Mutations in a minibinder against a TY-Chap N-terminal domain

The target was the TY-Chap N-terminal domain-containing protein from an Actinomycetes bacterium.

Target sequence: MESTIFEYLASRKGKQFTIESLSNVYTGIYFQGYSEPGGYITVEAASNISVKPPLDADNRKGLIKIGWEPPSDGLPNFIKFLDLKESENAEIAKLFVETLQDGYKLEIGTFKVEV

Starting binder sequence: MVRVEYEDGLLTVTIKEGGKTVTKTINPRKIKAAKIKRPESDGFVFVIRDPRRDRFYVSIVRPNGRARYIVAFGPDDVVDVEAPIN

The predicted pose of the binder on its target:
Amino acid sequence: MESTIFEYLASRKGKQFTIESLSNVYTGIYFQGYSEPGGYITVEAASNISVKPPLDADNRKGLIKIGWEPPSDGLPNFIKFLDLKESENAEIAKLFVETLQDGYKLEIGTFKVEV
Amino acid sequence: MVRVEYEDGLLTVTIKEGGKTVTKTINPRKIKAAKIKRPESDGFVFVIRDPRRDRFYVSIVRPNGRARYIVAFGPDDVVDVEAPIN
């Protein structure tokens, strides 16, 4: 899973990406992001704007503990502004797997990613 | 069509959709975020500021939150770009 995300990020040609997550618990989980020159990367994790059934307080606490800024006035999704080089795709893949497990609280073996 | 213009601290976003035009001008250094309603759909054009770096991001956001980023820039840049609305 982490390696699948890493290989996708490493092989992409554009600045933007979307990664869907499929699980037996939720529909509508996705990650999206935008890379810019100089190693700045903005990443988003799906919120209750798309996720069903809705995420609860334990999900929000987990996402915030990982370092996601929660949705608020004007923000549709959880967001992180990262200062990583584009060659640091492994760190982004690790973040997304951690987010699935510790944020969305998905059990290993019950979810997969679609790129 | 979305047009994003920025010069000398002034950001102008123009949305043309379905024969209607919406234009909004803001000082992006005075916001955390701004949403500009699309005239023909439920989505938005979204402007956010990364406060640690004074960087600004403009994206087209669908009702389900999926986004297509148009441009990122800093306060000293000059920007004039267009993107399709979809």

All structures and binding effects described here were computed, not measured.

The first variant carried F46S, replacing a binder strand residue that lay against the target's G74, L75 and P76. With F46S, the predicted hold of the binder on the target tightened, and this variant became the parent. The serine formed a hydrogen bond to the backbone of target G74, while binder F44 picked up the contact with P76. A small polar group probably suited this loop's exposed backbone better than a bulky ring.

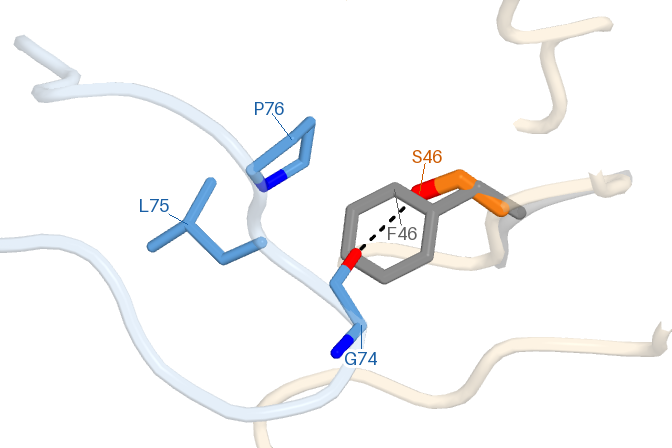
F46S beside target G74, L75 and P76, with the old side chain gray, the new one orange and target residues blue. In every panel, a dashed line is a polar contact in that particular model; only those that persist from model to model count as bonds in the text.

The next variant combined Y57D, P63D and A72I. Binder Y57 had rested on target Y34, E36 and F81 and hydrogen-bonded to E36, P63 had grazed target I49, and A72 had touched E36. On this prediction, the combination would make binding much weaker, and it was dropped. No reliable complex emerged. An aspartate beside target E36 may have been repelled, but no single mutation could be blamed.

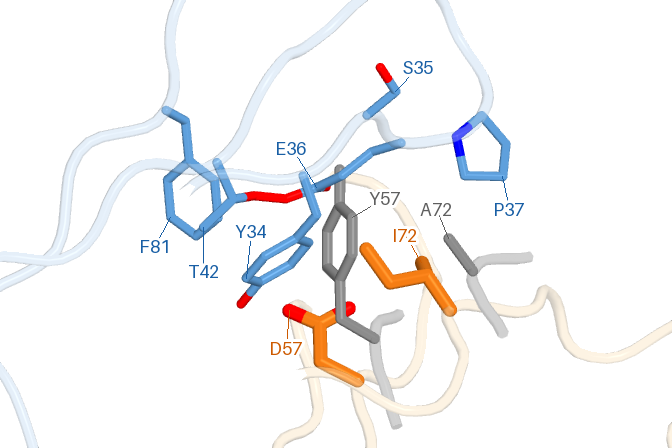
Y57D and A72I with target Y34, S35, E36, P37, T42 and F81.

I48E changed a binder strand residue nestled against target L75, I79 and F81. The computed binding call was a large loss, and I48 stayed. The binder could not be placed with confidence, plausibly because burying a carboxylate among hydrophobic side chains costs it water without supplying a partner.

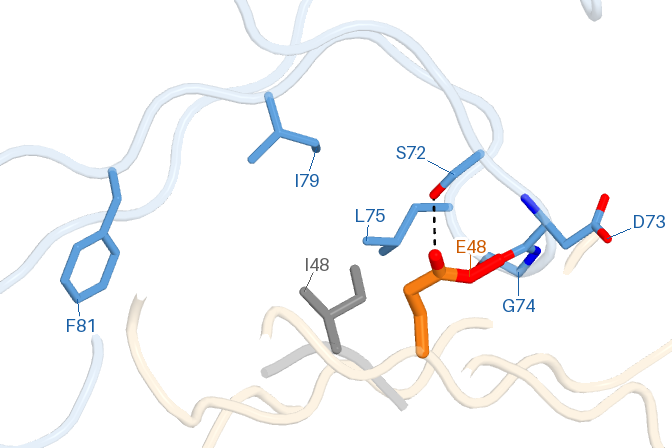
I48E with target S72, D73, G74, L75, I79 and F81.

G65I altered a binder strand glycine whose backbone hydrogen-bonded to target Y30, Q32 and N77. Introducing G65I sharply decreased the predicted affinity, so the parent was kept. The isoleucine made no lasting contact, although binder R66 now touched target T18. The backbone bonds probably required an approach too close to leave room for a side chain.

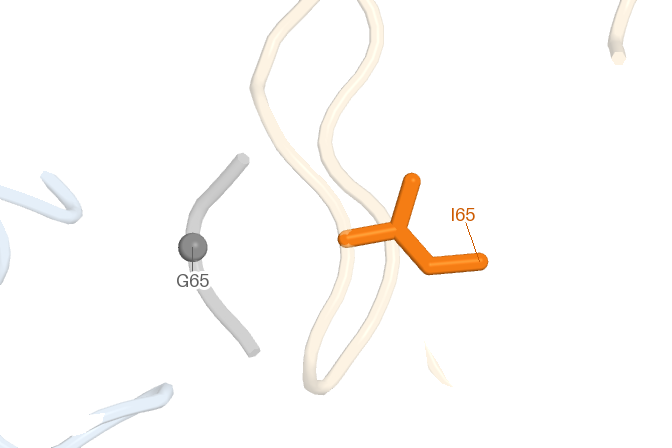
G65I, with the old binder laid onto the new pose and no target residue near enough to draw.

D50G removed a binder loop side chain that leaned on target F81. With D50G, the modelled hold loosened greatly, and the mutation was discarded. Glycine had no persistent contact, and binder Y57 also lost touch with F81. A side chain here seemed to help cover that ring, and glycine may also have made the loop too flexible.

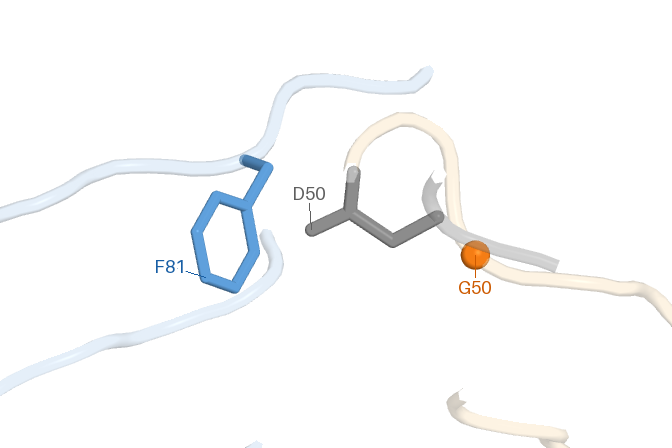
D50G beside target F81.

A34L, R49S and R68P came together, all in binder strands. The original residues had only brushed target G74, F81 and Q16, respectively. On this prediction, the set would make binding far weaker, and it was not kept. The model found no dependable arrangement. Proline lacks a backbone NH and could have distorted the strand carrying binder G65 to Y69, though its effect was not isolated.

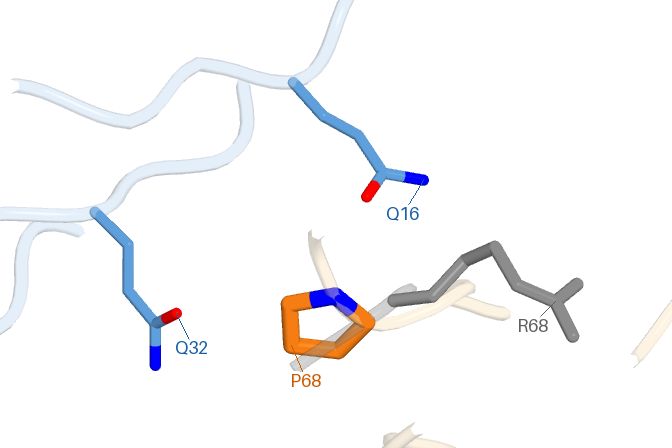
R68P with target Q16 and Q32, the variant laid onto the parent's pose.

R55Y replaced a binder strand arginine that lay along target E36 and formed a salt bridge with it. The predicted binding call was essentially no change, and the parent kept R55. The tyrosine rested on target E36 and P37, while binder Y57 lost its F81 contact. The ring's added surface may have offset the missing charge pair.

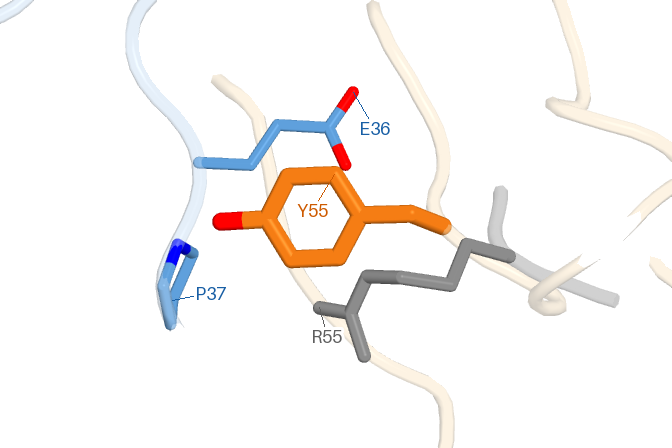
R55Y with target E36 and P37.

R66A shortened a binder strand residue that formed a salt bridge with target E20, lay against Y30 and bonded to Y30 through its backbone. Introducing R66A greatly decreased the computed affinity, and it was set aside. The binder's placement became uncertain. Alanine could still offer a backbone bond, so the arginine's charge and reach were the likely losses.

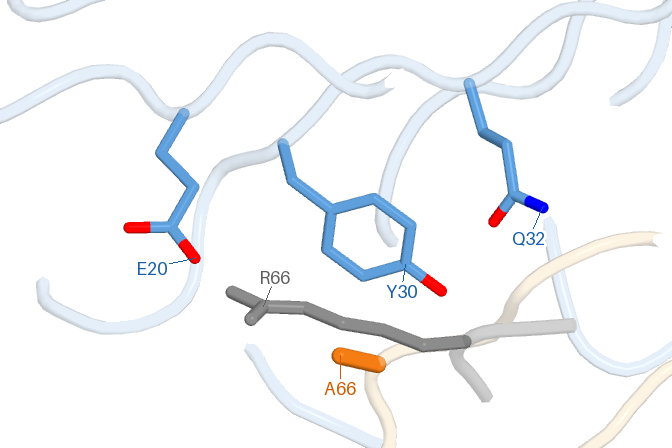
R66A with target E20, Y30 and Q32.

K32R, I48A and Y69K were made together. Binder K32 had paired with target E69, and I48 had covered target L75, I79 and F81. Binder Y69 had contacted target Q16 and Y34, with a backbone bond to Q16 and a hydrogen bond to E44. With these mutations, the expected hold loosened greatly, and none was retained. No trustworthy complex was obtained. Shrinking I48 and removing the Y69 ring were both plausible causes, which this variant could not separate.

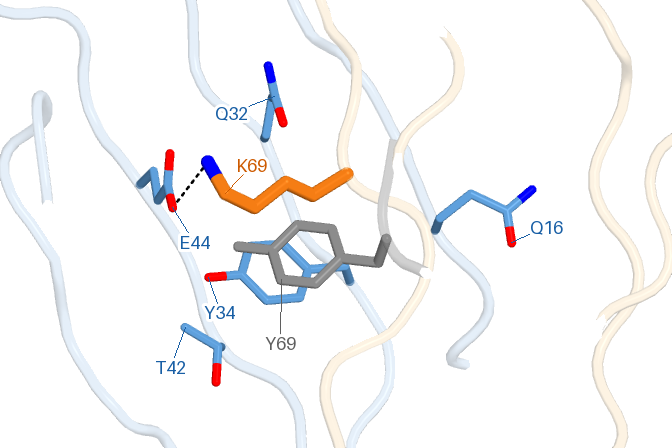
Y69K with target Q16, Q32, Y34, T42 and E44.

R49D reversed the charge of a binder strand residue that only skimmed target F81. On this prediction, R49D would make binding much weaker, so R49 remained. No convincing bound structure resulted, and the arginine's marginal contact did not explain why. Aspartate might have destabilized the strand or disfavored approach to an acidic target.

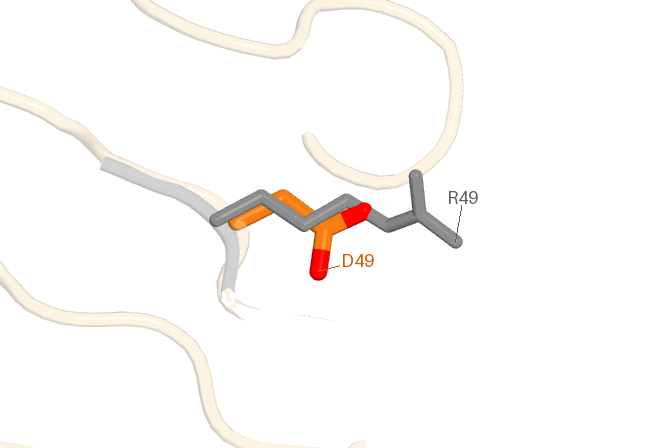
R49D laid onto the parent's pose, with no target residue near enough to draw.

D50N returned to the binder loop residue resting on target F81. The computed binding call was a gain, and the new parent carried both F46S and D50N. Asparagine kept the F81 contact, while binder A33 lost one with target L75. The contacts alone did not account for the gain, but a neutral amide of the same size probably sat more comfortably beside the aromatic ring than a charge did.

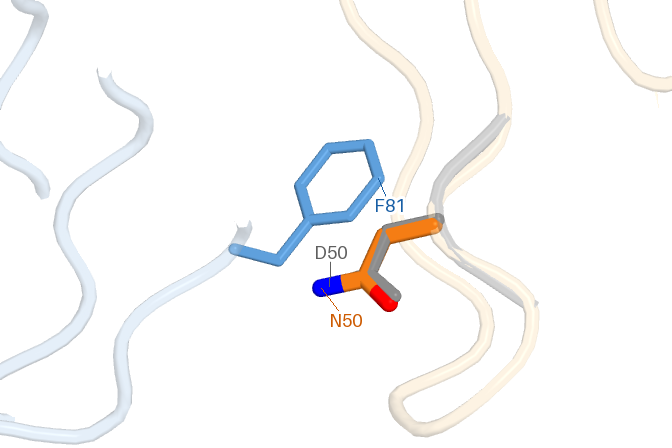
D50N beside target F81.

A67G trimmed a binder strand residue whose backbone bonded to target Q32. Introducing A67G decreased the predicted affinity, and the alanine was kept. The Q32 bond survived, but binder N64 lost its backbone bond to target Y30. Glycine's extra freedom may have unsettled this stretch of the binder.

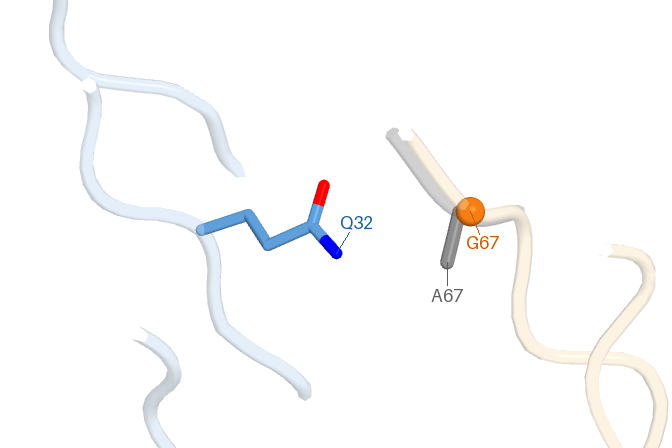
A67G beside target Q32.

N50Y put a large ring where the binder's asparagine met target F81. With N50Y, the modelled hold loosened considerably, and N50 stayed. Tyrosine still touched F81, but the surroundings rearranged. Binder K32 and K35 lost salt bridges to target E69 and D73, and binder F44 left G74. New contacts, from binder R52 to target E69, R53 to F81 and A67 to Y30, evidently did not compensate. The site appeared to want a modest side chain, with glycine too small and tyrosine too large.

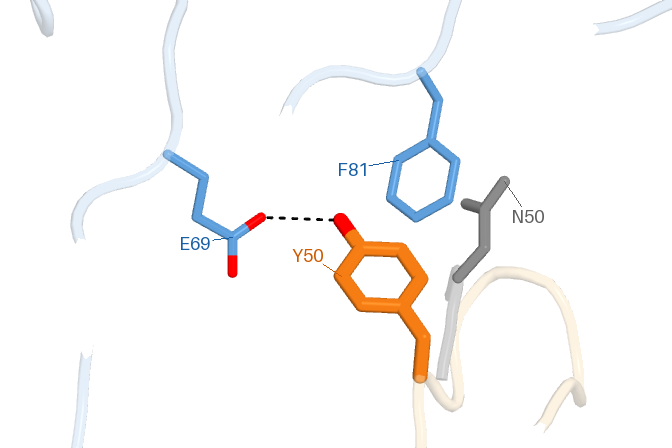
N50Y with target E69 and F81.

K32L replaced the binder loop lysine that lay against target E69 and paired with its charge. On this prediction, K32L would make binding about the same, and the parent was unchanged. Leucine found no stable contact, suggesting that the salt bridge had contributed little, as is common for pairs exposed to water.

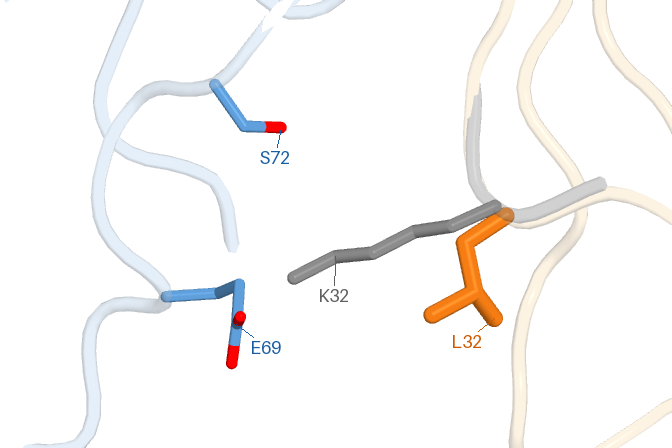
K32L with target E69 and S72.

A34K, R49V and R55F followed as a group. Binder A34 and R49 had been in faint contact with target G74 and F81, and R55 had formed its salt bridge with E36. The predicted binding call was a loss, and the group was dropped. K34 and V49 remained marginal, while F55 lay on target P37. Binder N50, P51 and R52 gained contacts with target E36, F81 and D83, respectively, but binder K35, F44 and V61 lost theirs with target D73, G74 and P76. Retreat from that target loop may have mattered more than the E36 salt bridge, which R55Y had given up without evident cost.

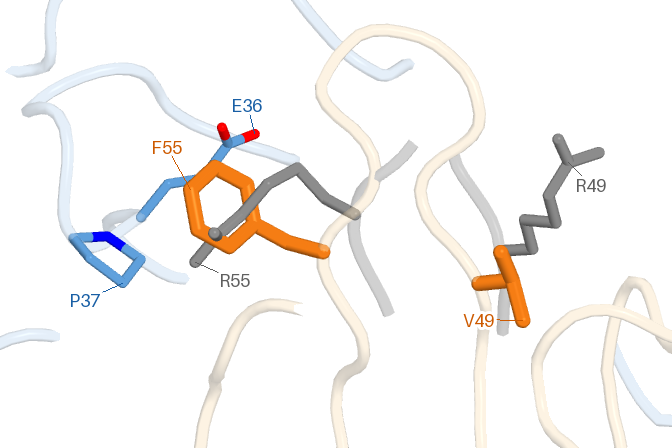
R55F and R49V with target E36 and P37.

Another variant joined F44Y, R53P and G65S. Binder F44 had covered target G74 and P76, R53 had hydrogen-bonded to Y40 and paired with D83, and G65 had bonded to Y30, Q32 and N77. Introducing the three greatly decreased the computed affinity, and they were rejected. Y44 only grazed target I49 and P76, P53 kept just the Y40 contact, and S65 lay loosely near target I49 and S50 without the backbone bonds. Binder I48 and Y57 also left F81, with Y57 meeting target T42. The shift echoed G65I and made the serine a suspect, although it was not tested alone.

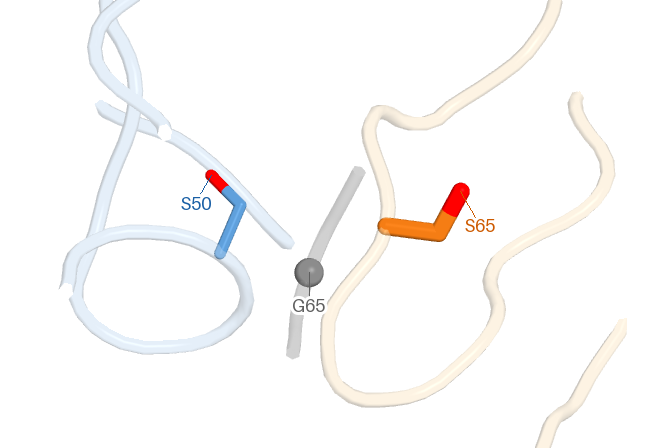
G65S near target S50, with the old binder laid onto the new pose.

Y69K was then made by itself, removing the binder tyrosine that lay on target Y34, hydrogen-bonded to E44 and bonded through its backbone to Q16. With Y69K, the predicted hold loosened greatly, and Y69 was retained. Lysine kept the Y34 contact but neither bond, and binder I48 slipped off target I79 and F81, despite some new contacts elsewhere. The rigid ring and its hydroxyl probably positioned the binder in a way that a flexible lysine could not, even with a charge complementary to E44.

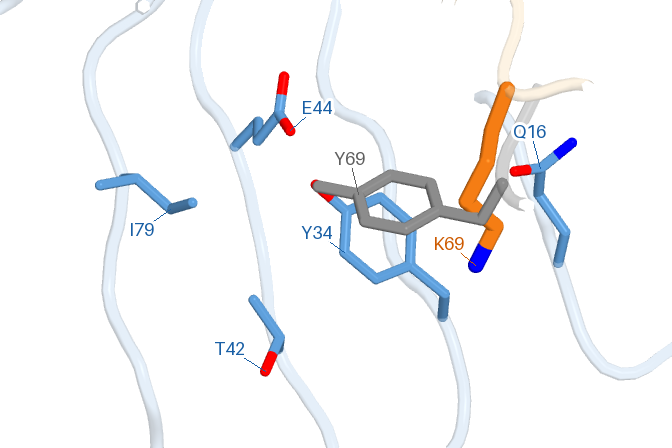
Y69K with target Q16, Y34, T42, E44 and I79.

R66D reversed the charge of the binder arginine that lay across target E20 and Y30 and paired with E20. On this prediction, R66D would make binding far weaker, and it was not adopted. Aspartate preserved the backbone bond to Y30 and hydrogen-bonded to target Q32, but lost the salt bridge and the side-chain contact with Y30. Together with R66A, this pointed to a need for a long, positive residue.

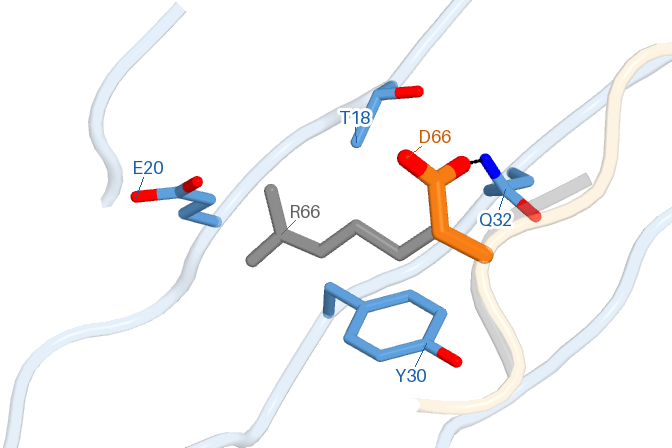
R66D with target T18, E20, Y30 and Q32.

S41G, Y57L and P75D were combined. The binder's loop residues S41 and P75 had no regular contact with the target, whereas Y57 lay against target Y34, E36 and F81 and hydrogen-bonded to E36. The computed binding call was a gain, and all three were carried forward. G41 and D75 stayed clear of the target, and L57 settled on target Y34 and T42. Binder K32 and A33 gained contact with target L75, and binder P51 with F81, while the K35 salt bridge to target D73 and the F44 contact with G74 disappeared. A compact hydrophobic residue may have allowed a closer fit, but the gain belonged to the set as a whole.

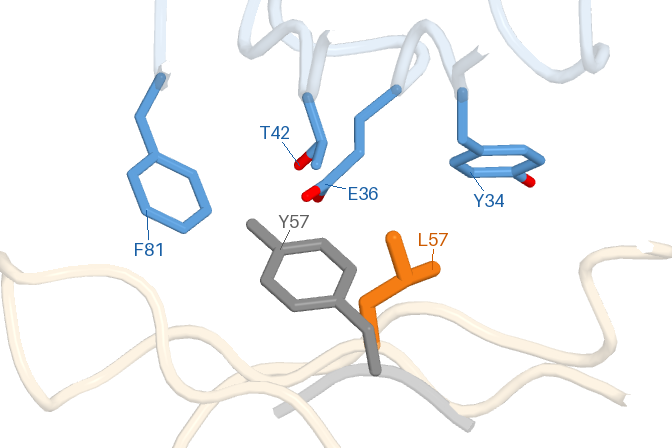
Y57L with target Y34, E36, T42 and F81.

That variant was the best overall. It carried S41G, F46S, D50N, Y57L and P75D, had a confidently modelled interface, and was predicted to bind far better than the starting design.

Final binder sequence: MVRVEYEDGLLTVTIKEGGKTVTKTINPRKIKAAKIKRPEGDGFVSVIRNPRRDRFLVSIVRPNGRARYIVAFGDDDVVDVEAPIN

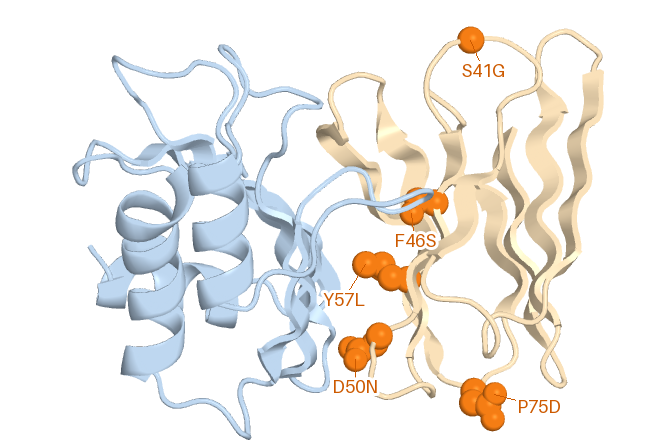
The final complex, with the target pale blue, the binder pale orange and side chains that differ from the start as orange spheres.

The predictions favored keeping binder residues 64 to 69 close enough for backbone bonds to target Q16, Y30, Q32 and N77. That meant glycine at 65, arginine at 66 facing target E20 and Y30, alanine over glycine at 67, and tyrosine at 69 reaching target Y34 and E44. They also favored hydrophobic I48 against target L75, I79 and F81, a small hydrogen-bonding residue at 46 beside target G74, and a modest, neutral side chain at 50 against F81. Leucine at 57 suited target Y34 and T42, though it was tested only with other mutations. The salt bridges from binder K32 and R55 appeared replaceable. The predictions disfavored acidic residues at binder positions 48, 49 and 66, a side chain at 65, glycine or a large ring at 50, and lysine at 69.